The target was a copper-binding protein: MKTYLKPLLAALALTATPTLPALAHHSYSMFDMNKMIELKATVTRFKWQNPHAFIEADVAIPNGTEHWAIEMTSPNNLIQSGWKRTSLKPGDKVTLYVHPLRSGARGGSYAGVRFADGSTLGEVK

The starting binder was a nanobody, numbered sequentially along its chain: QVQLVESGGGLVQAGGSLRLSCAASGSTSSIYYMGWYRQAPGKQRELVAAILLEAAPGYADSVKGRFTLSRDNAKNTVYLQMNSLKPEDTAVYYCNVINGGDYWGQGTQVTVSS

Co-folded model of the target and the binder:
């Protein structure tokens, strides 16, 4: 079939101004803040650092684990919400509540945690 | 501050391949998010692929199995390997990185002809 439209029309559309996401959703556009998922996780690293702390963890799947990264706020903000540098260590088993990445990458934004002793911080279900 | 240099766009026939690169320089040791977005004419910008720290990358449903995101941390470069290209992949592709600040490349045109 030779009625196929050549992509030259798409090249002319290069004059269209791109809409940059930074203006509307710069800091959190990659996270789906309307969803919250529950992760049964084993902590591999707790990065206590600025401008964001991170939890790295292995989440169980049928044939092993997947490595996840969870973005948190700054250490100063975390201290105000009950966190300490020592709140997590490698090997800790926790339930994490996160707003997932829209991309489906194995990561999200921290919302809450349930520790092995049953105590909690943040938003838990 | 971060500077981004995008490359690898161009014109390709359907079924072909392109590899996009986004090289970051400046305050790169603190970059924790890298992503590719695209915007076709008359459409809203959409996420294509992204990675947070060393976690597994994610992909839009429309590109899964065809596109692969990878990174070379020594070069502070993220790549988008685009295989089995289709006319609907035609768009301006933008690199995005975040280190506390949010940085965007100027975009690179990808045009897929039949």
């Amino acid at each position: 079939m030779k009625t196929y439209l050549k992509p030259l029309l798409a090249a002319l559309a290069l004059t269209a101004t791109p809409t940059l996401p930074a203006l509307a959703h710069h800091s959190y556009s990659m996270f789906d803040m309307n969803k919250m998922i529950e992760l049964k996780a084993t902590v591999t690293r707790f990065k206590w650092q600025n401008p964001h702390a991170f939890i790295e963890a292995d989440v169980a799947i049928p044939n092993g684990t997947e490595h996840w990264a969870i973005e948190m706020t700054s250490p100063n903000n975390l201290i105000q919400s009950g966190w300490k540098r020592t709140s997590l260590k490698p090997g800790d088993k926790v339930t994490l509540y996160v707003h997932p990445l829209r991309s489906g990458a194995r990561g999200g934004s921290y919302a809450g945690v349930r520790f092995a002793d049953g105590s909690t911080l943040g938003e838990v279900k | 501050q971060v500077q981004l240099v995008e490359s690898g766009g161009g014109l390709v026939q359907a079924g072909g391949s392109l590899r996009l690169s986004c090289a970051a320089s400046g305050s790169t040791s603190s970059i924790y998010y890298m992503g590719w977005y695209r915007q076709a004419p008359g459409k809203q910008r959409e996420l294509v692929a992204a990675i947070l720290l060393e976690a597994a990358p994610g992909y839009a449903d429309s590109v899964k199995g065809r596109f692969t995101l990878s990174r070379d941390n020594a070069k502070n470069t993220v790549y988008l390997q685009m295989n089995s290209l289709k006319p609907e992949d035609t768009a301006v592709y933008y690199c995005n990185v975040i280190n506390g600040g949010d940085y965007w490349g100027q975009g690179t045109q990808v045009t897929v002809s039949s």

Every complex described here was modeled, and every binding outcome was a prediction rather than a measurement.

## Design 1: positions 32, 52 and 53

Together, Tyr32→Arg, Leu52→Phe and Leu53→Gly were predicted to diminish binding relative to the starting nanobody. Tyr32 in CDR1 had hydrogen-bonded to target His52 and touched Phe54, while the two CDR2 leucines had covered the target's Phe54, Ala69 and Leu101. The variant could not be placed reliably, leaving each replacement's role unknown.

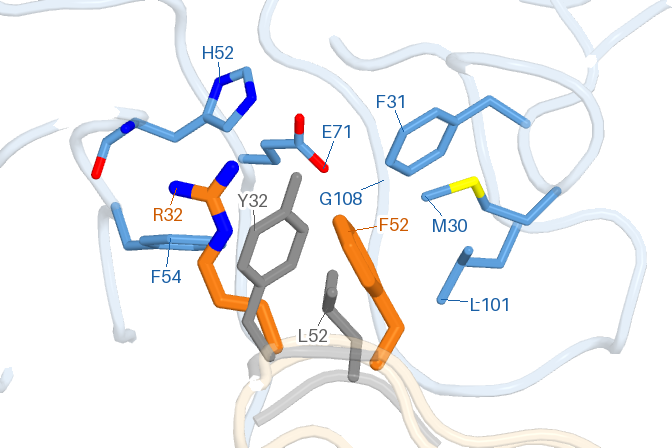
Leu52→Phe and Tyr32→Arg overlaid on the earlier pose, with old side chains gray, new ones orange, and target residues, including His52, Phe54 and Leu101, blue. Only one of the repeated predictions is pictured each time, with dashes for its possible hydrogen bonds; the text goes by what most predictions agree on, which may be fewer bonds.

## Design 2: positions 57, 98 and 102

Combining Pro57→Tyr, Ile98→Arg and Asp102→Val brought a large predicted loss. Ile98 in CDR3 had rested against target Met30, whereas the other two had made little contact. A charge beside that nonpolar methionine may have been costly, but no dependable complex emerged to show it.

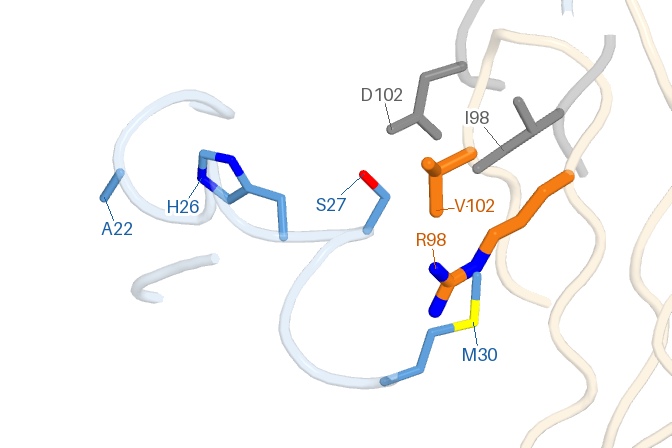
Ile98→Arg and Asp102→Val near target Ala22, His26, Ser27 and Met30.

## Design 3: position 98

Ile98→Val left predicted binding about the same, so the starting nanobody remained the running best. The binder shifted, and the shorter side chain met target His26 instead of Met30, apparently an even trade.

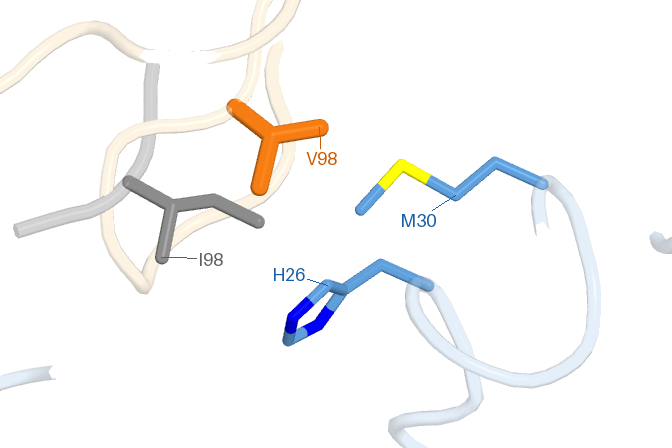
Ile98→Val beside target His26 and Met30.

## Design 4: position 98

With Ile98→Leu, predicted binding was essentially unchanged. Leucine preserved the contact with target Met30, and a shift brought binder Leu52 against target Phe54. Position 98 seemed to tolerate several aliphatic shapes.

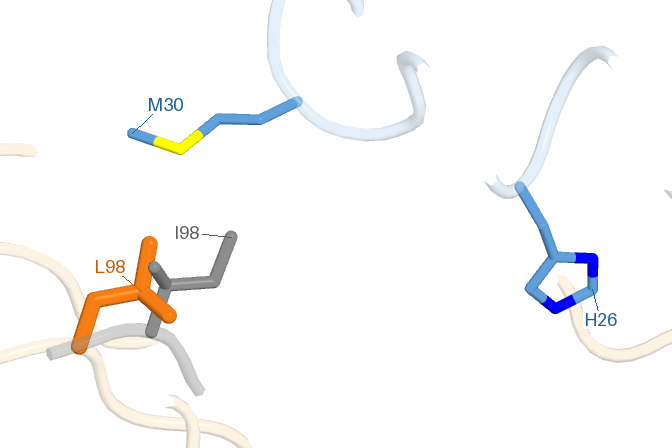
Ile98→Leu with target His26 and Met30.

## Design 5: positions 52, 53 and 58

The trio Leu52→Phe, Leu53→Gly and Gly58→Ser produced a predicted loss. Phe52 reached additional target residues, including Met30 and Phe31, and Ser58 hydrogen-bonded to the backbone of target Arg106. However, Gly53 surrendered most of leucine's packing against target Phe54 and Ala69, and binder Ala56 lost its backbone hydrogen bond with target Arg106. Those sacrifices may have outweighed the additions.

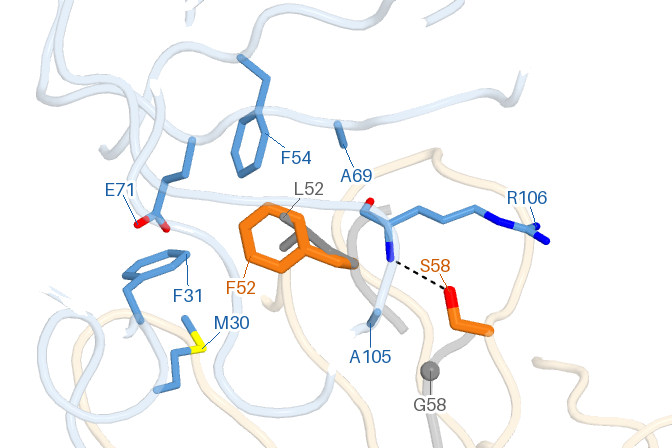
Leu52→Phe and Gly58→Ser among target Met30, Phe31, Phe54, Ala105 and Arg106.

## Design 6: position 33

Tyr33→Arg was predicted to diminish binding sharply. The tyrosine had lain against target Met30, and the variant found no reliable pose. An aromatic ring probably suited the methionine better than a flexible, charged side chain did.

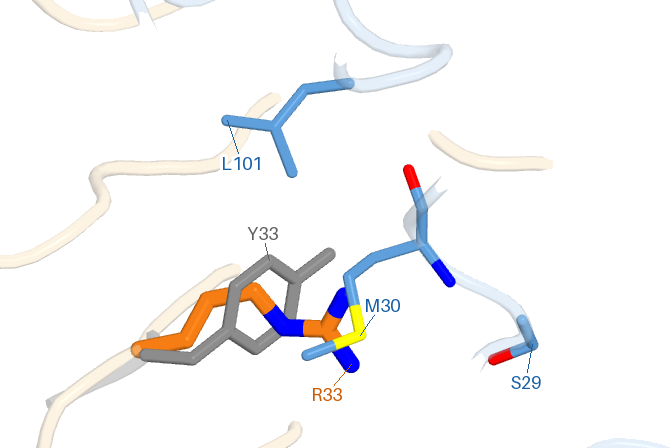
Tyr33→Arg overlaid on the earlier pose, near target Ser29, Met30 and Leu101.

## Design 7: position 100

Gly100→Tyr in CDR3 made no appreciable difference to predicted binding and was not retained. Glycine had only grazed target Pro51, whereas tyrosine settled against it. Aromatic rings often pair well with proline, but added contact was not enough here.

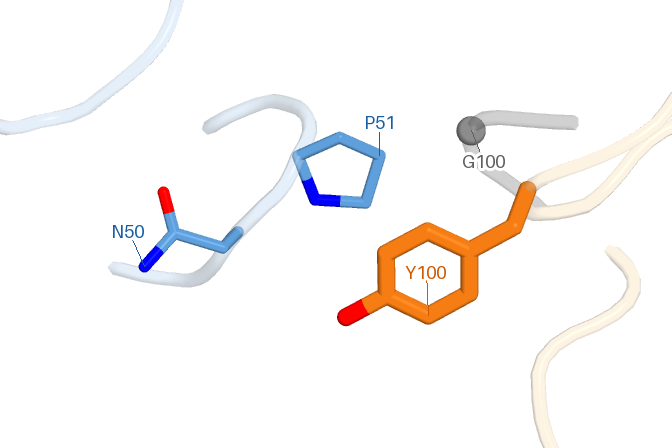
Gly100→Tyr next to target Asn50 and Pro51.

## Design 8: position 58

For Gly58→Leu, the predicted loss was large. Glycine had sat at the edge of the target's Ser103–Ala105 loop, scarcely in contact. A branched, nonpolar side chain may have fitted poorly there, though the variant's placement was too uncertain to tell.

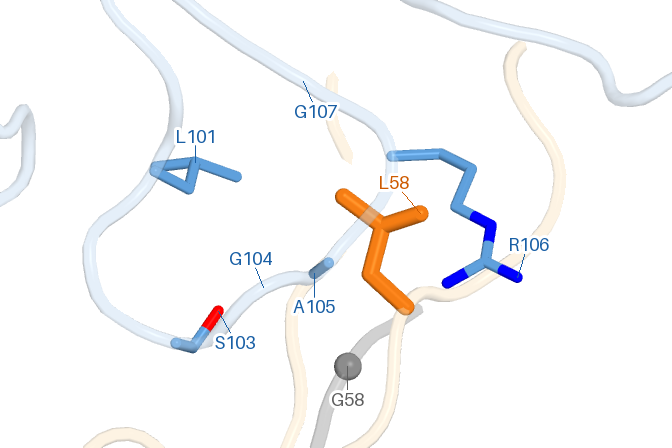
Gly58→Leu beside target Leu101 and the stretch from Ser103 to Gly107.

## Design 9: position 57

Pro57→Lys led to a large predicted loss, with no trustworthy pose. Proline had merely brushed target Ala105, so contacts did not explain the result. Its rigid ring may instead have helped shape CDR2.

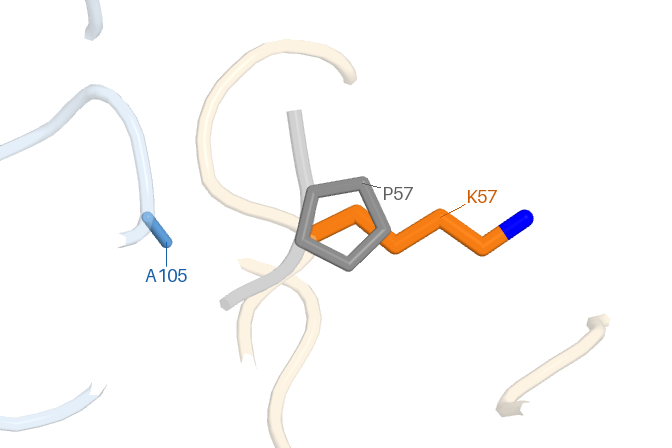
Pro57→Lys near target Ala105.

## Design 10: position 32

Tyr32→Thr was predicted to boost binding, and this design became the running best. Threonine gave up the hydrogen bond and packing with target His52 but still touched Phe54. As the binder shifted, its Tyr33 reached target Leu101 and its Leu52 reached target Phe54. The smaller side chain may have let these neighbors settle onto the nonpolar surface.

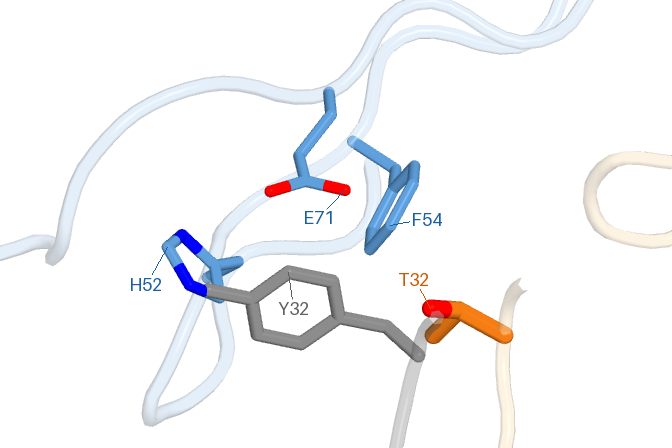
Tyr32→Thr with target His52, Phe54 and Glu71.

## Design 11: position 52

Adding Leu52→Phe to the Thr32 design resulted in a predicted loss. The ring kept the contacts with target Ala69 and Leu101, added Phe31 and Gly107, and left Phe54. The pose also moved, suggesting that the extra bulk fitted less comfortably in this setting.

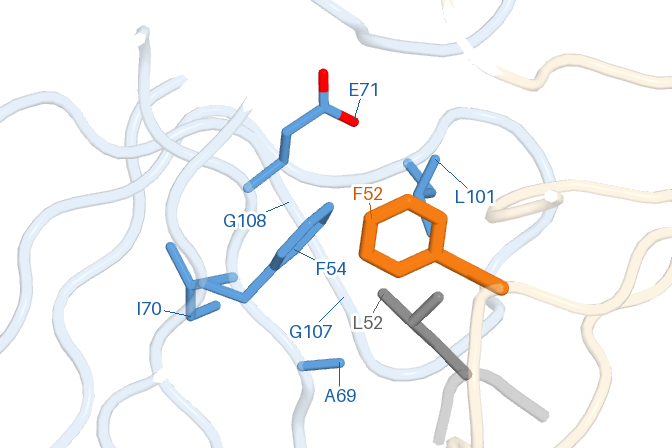
Leu52→Phe amid target Phe54, Ala69, Leu101 and Gly107.

## Design 12: positions 55 and 100

The pair Ala55→Thr and Gly100→Ser was predicted to diminish binding greatly. Thr55 retained alanine's contacts with target Trp68 and Arg106 and added His67 and Ala69, but binder Ala56 stopped packing against target Arg106. Position 100 had no stable contact before or after. Crowding at position 55 was a possible cause, although neither replacement was tested alone.

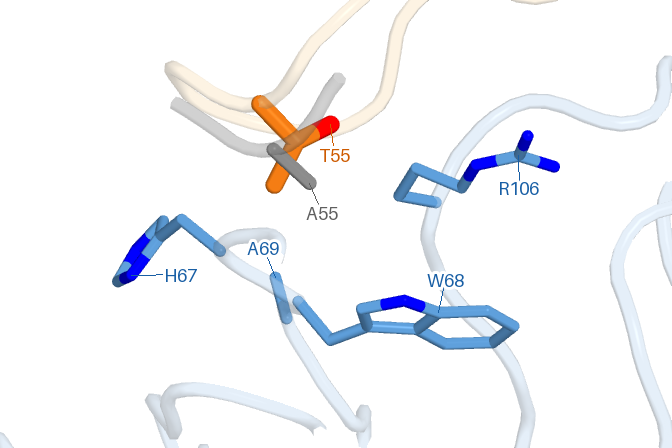
Ala55→Thr beside target His67, Trp68, Ala69 and Arg106.

## Design 13: positions 56 and 98

Ala56→Trp with Ile98→Val gave a predicted gain, and both joined Thr32 in the running best. Trp56 kept alanine's packing and backbone hydrogen bond with target Arg106, spread onto Glu66 and His67, and formed a backbone hydrogen bond with the latter. Val98 stayed against target Met30 but lost Tyr28. The broad indole plausibly suited the target strand, and valine's earlier neutrality pointed toward Trp56, though that test had used a different background.

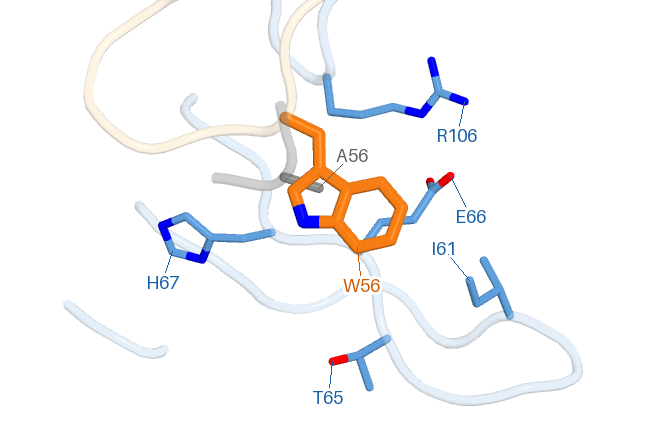
Ala56→Trp alongside target Thr65, Glu66, His67 and Arg106.

## Design 14: position 52

On the updated running best, Leu52→Phe caused a large predicted loss. It exchanged target Phe54 for Phe31 while keeping Ala69 and Leu101, and binder Leu53 lost contact with target Glu56. As in design 11, the larger ring on its own seemed to disturb the seating of CDR2.

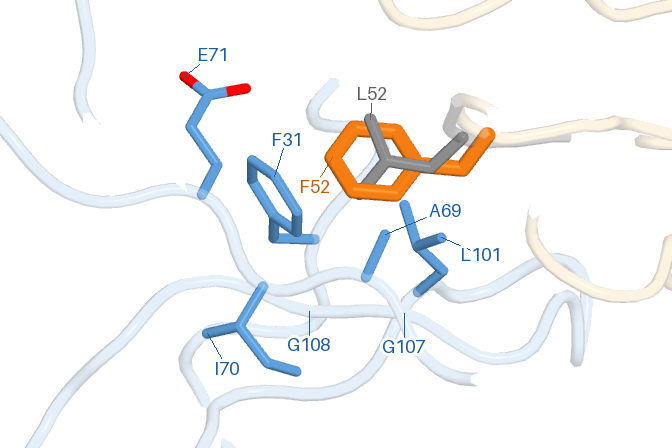
Leu52→Phe near target Phe31, Ala69 and Leu101.

## Design 15: positions 52, 57 and 102

Leu52→Tyr, Pro57→Glu and Asp102→Gln were jointly predicted to diminish binding severely. In the running best, Leu52 had occupied the nonpolar patch, Pro57 had skimmed target Gly104 and Ala105, and Asp102 had touched target Tyr28 and hydrogen-bonded to its backbone. The variant yielded no credible arrangement, and any of the replacements could have contributed.

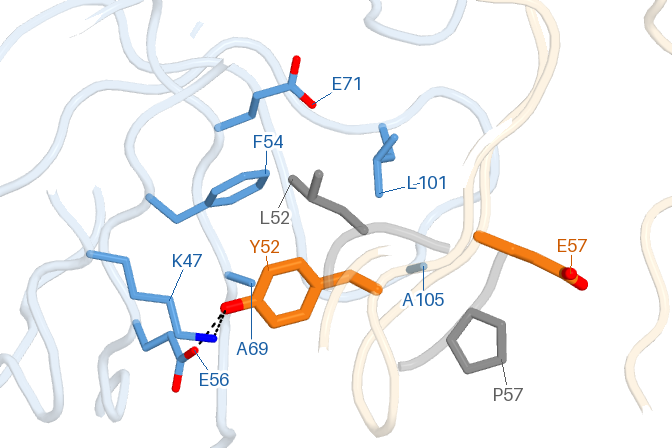
Leu52→Tyr and Pro57→Glu with target Phe54, Ala69, Leu101 and Ala105.

## Design 16: positions 52, 58 and 101

Introducing Leu52→Phe, Gly58→Lys and Gly101→Phe produced a large predicted gain, and all three entered the running best. Phe52 left target Phe54, held Ala69 and Leu101, and added Met30, Phe31 and Gly107. Lys58 lay along target Gly104 and Ala105, which glycine had hardly reached, and Phe101 met target His26 from a previously unengaged position.

In the shifted pose, binder Tyr33 hydrogen-bonded to target Ser103 and binder Glu54 replaced Leu53 against target Glu56. Binder Thr32 lost target Phe54, and binder Trp56 lost its backbone bond with target Arg106. Since Phe52 alone had twice been unfavorable, its companions may have repositioned the nanobody so that the ring fitted, but their separate effects remained unknown.

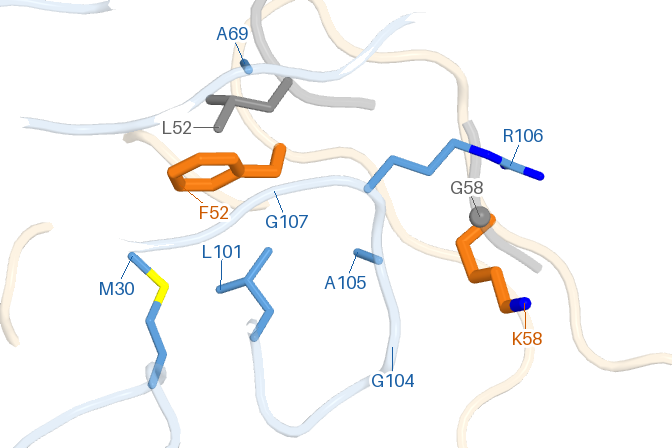
Leu52→Phe and Gly58→Lys among target Met30, Ala69, Leu101, Gly104 and Ala105.

## Design 17: positions 56 and 58

Trp56→Ser plus Lys58→Tyr ended in a large predicted loss. Serine hydrogen-bonded to the backbone of target His67 but lacked tryptophan's packing against Glu66 and His67. Tyr58 kept the contacts with target Gly104 and Ala105 and added Arg106, while the backbone of binder Pro57 lost its hydrogen bond to that arginine. Removing the indole was a plausible cost, though tyrosine could also have mattered.

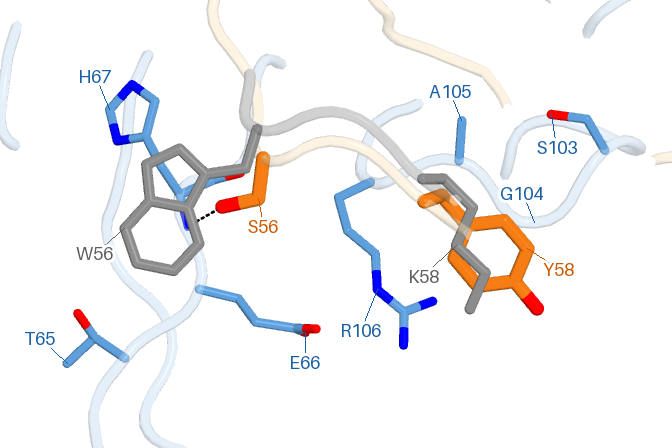
Trp56→Ser and Lys58→Tyr near target Glu66, His67, Gly104, Ala105 and Arg106.

## What the predictions favored

Design 16 was the best overall, with a confidently modeled interface and a large predicted gain over the start. It carried Tyr32→Thr, Leu52→Phe, Ala56→Trp, Gly58→Lys, Ile98→Val and Gly101→Phe.

Its sequence was: QVQLVESGGGLVQAGGSLRLSCAASGSTSSITYMGWYRQAPGKQRELVAAIFLEAWPKYADSVKGRFTLSRDNAKNTVYLQMNSLKPEDTAVYYCNVVNGFDYWGQGTQVTVSS

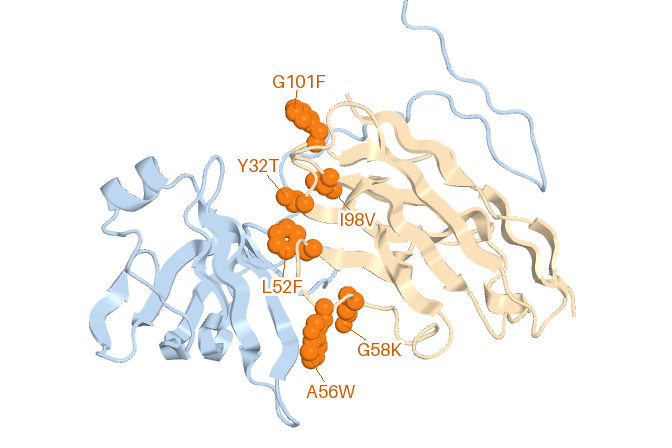
The whole final complex, with the target pale blue, the binder pale orange and the side chains that differed from the start as orange spheres.

The predictions favored an interface centered on CDR2. Hydrophobic side chains at binder positions 52 and 53 covered the target's patch around Phe54, Ala69 and Leu101, while a small Ala55 and a broad Trp56 lined its Glu66–Trp68 strand, supported by backbone hydrogen bonding. Target Met30 suited an aromatic Tyr33 and an aliphatic residue at position 98 in the binder, and threonine was preferred to tyrosine at position 32. Binder Phe52 was favored only in the company of Lys58, against the target's Gly104–Ala105 loop, and Phe101, against target His26.

The predictions argued against arginine at binder position 33, lysine at 57, leucine at 58 and phenylalanine introduced alone at 52. Shrinking Leu53 or Trp56, enlarging Ala55 and placing a charge at 98 also looked risky, although each was tried only alongside other replacements.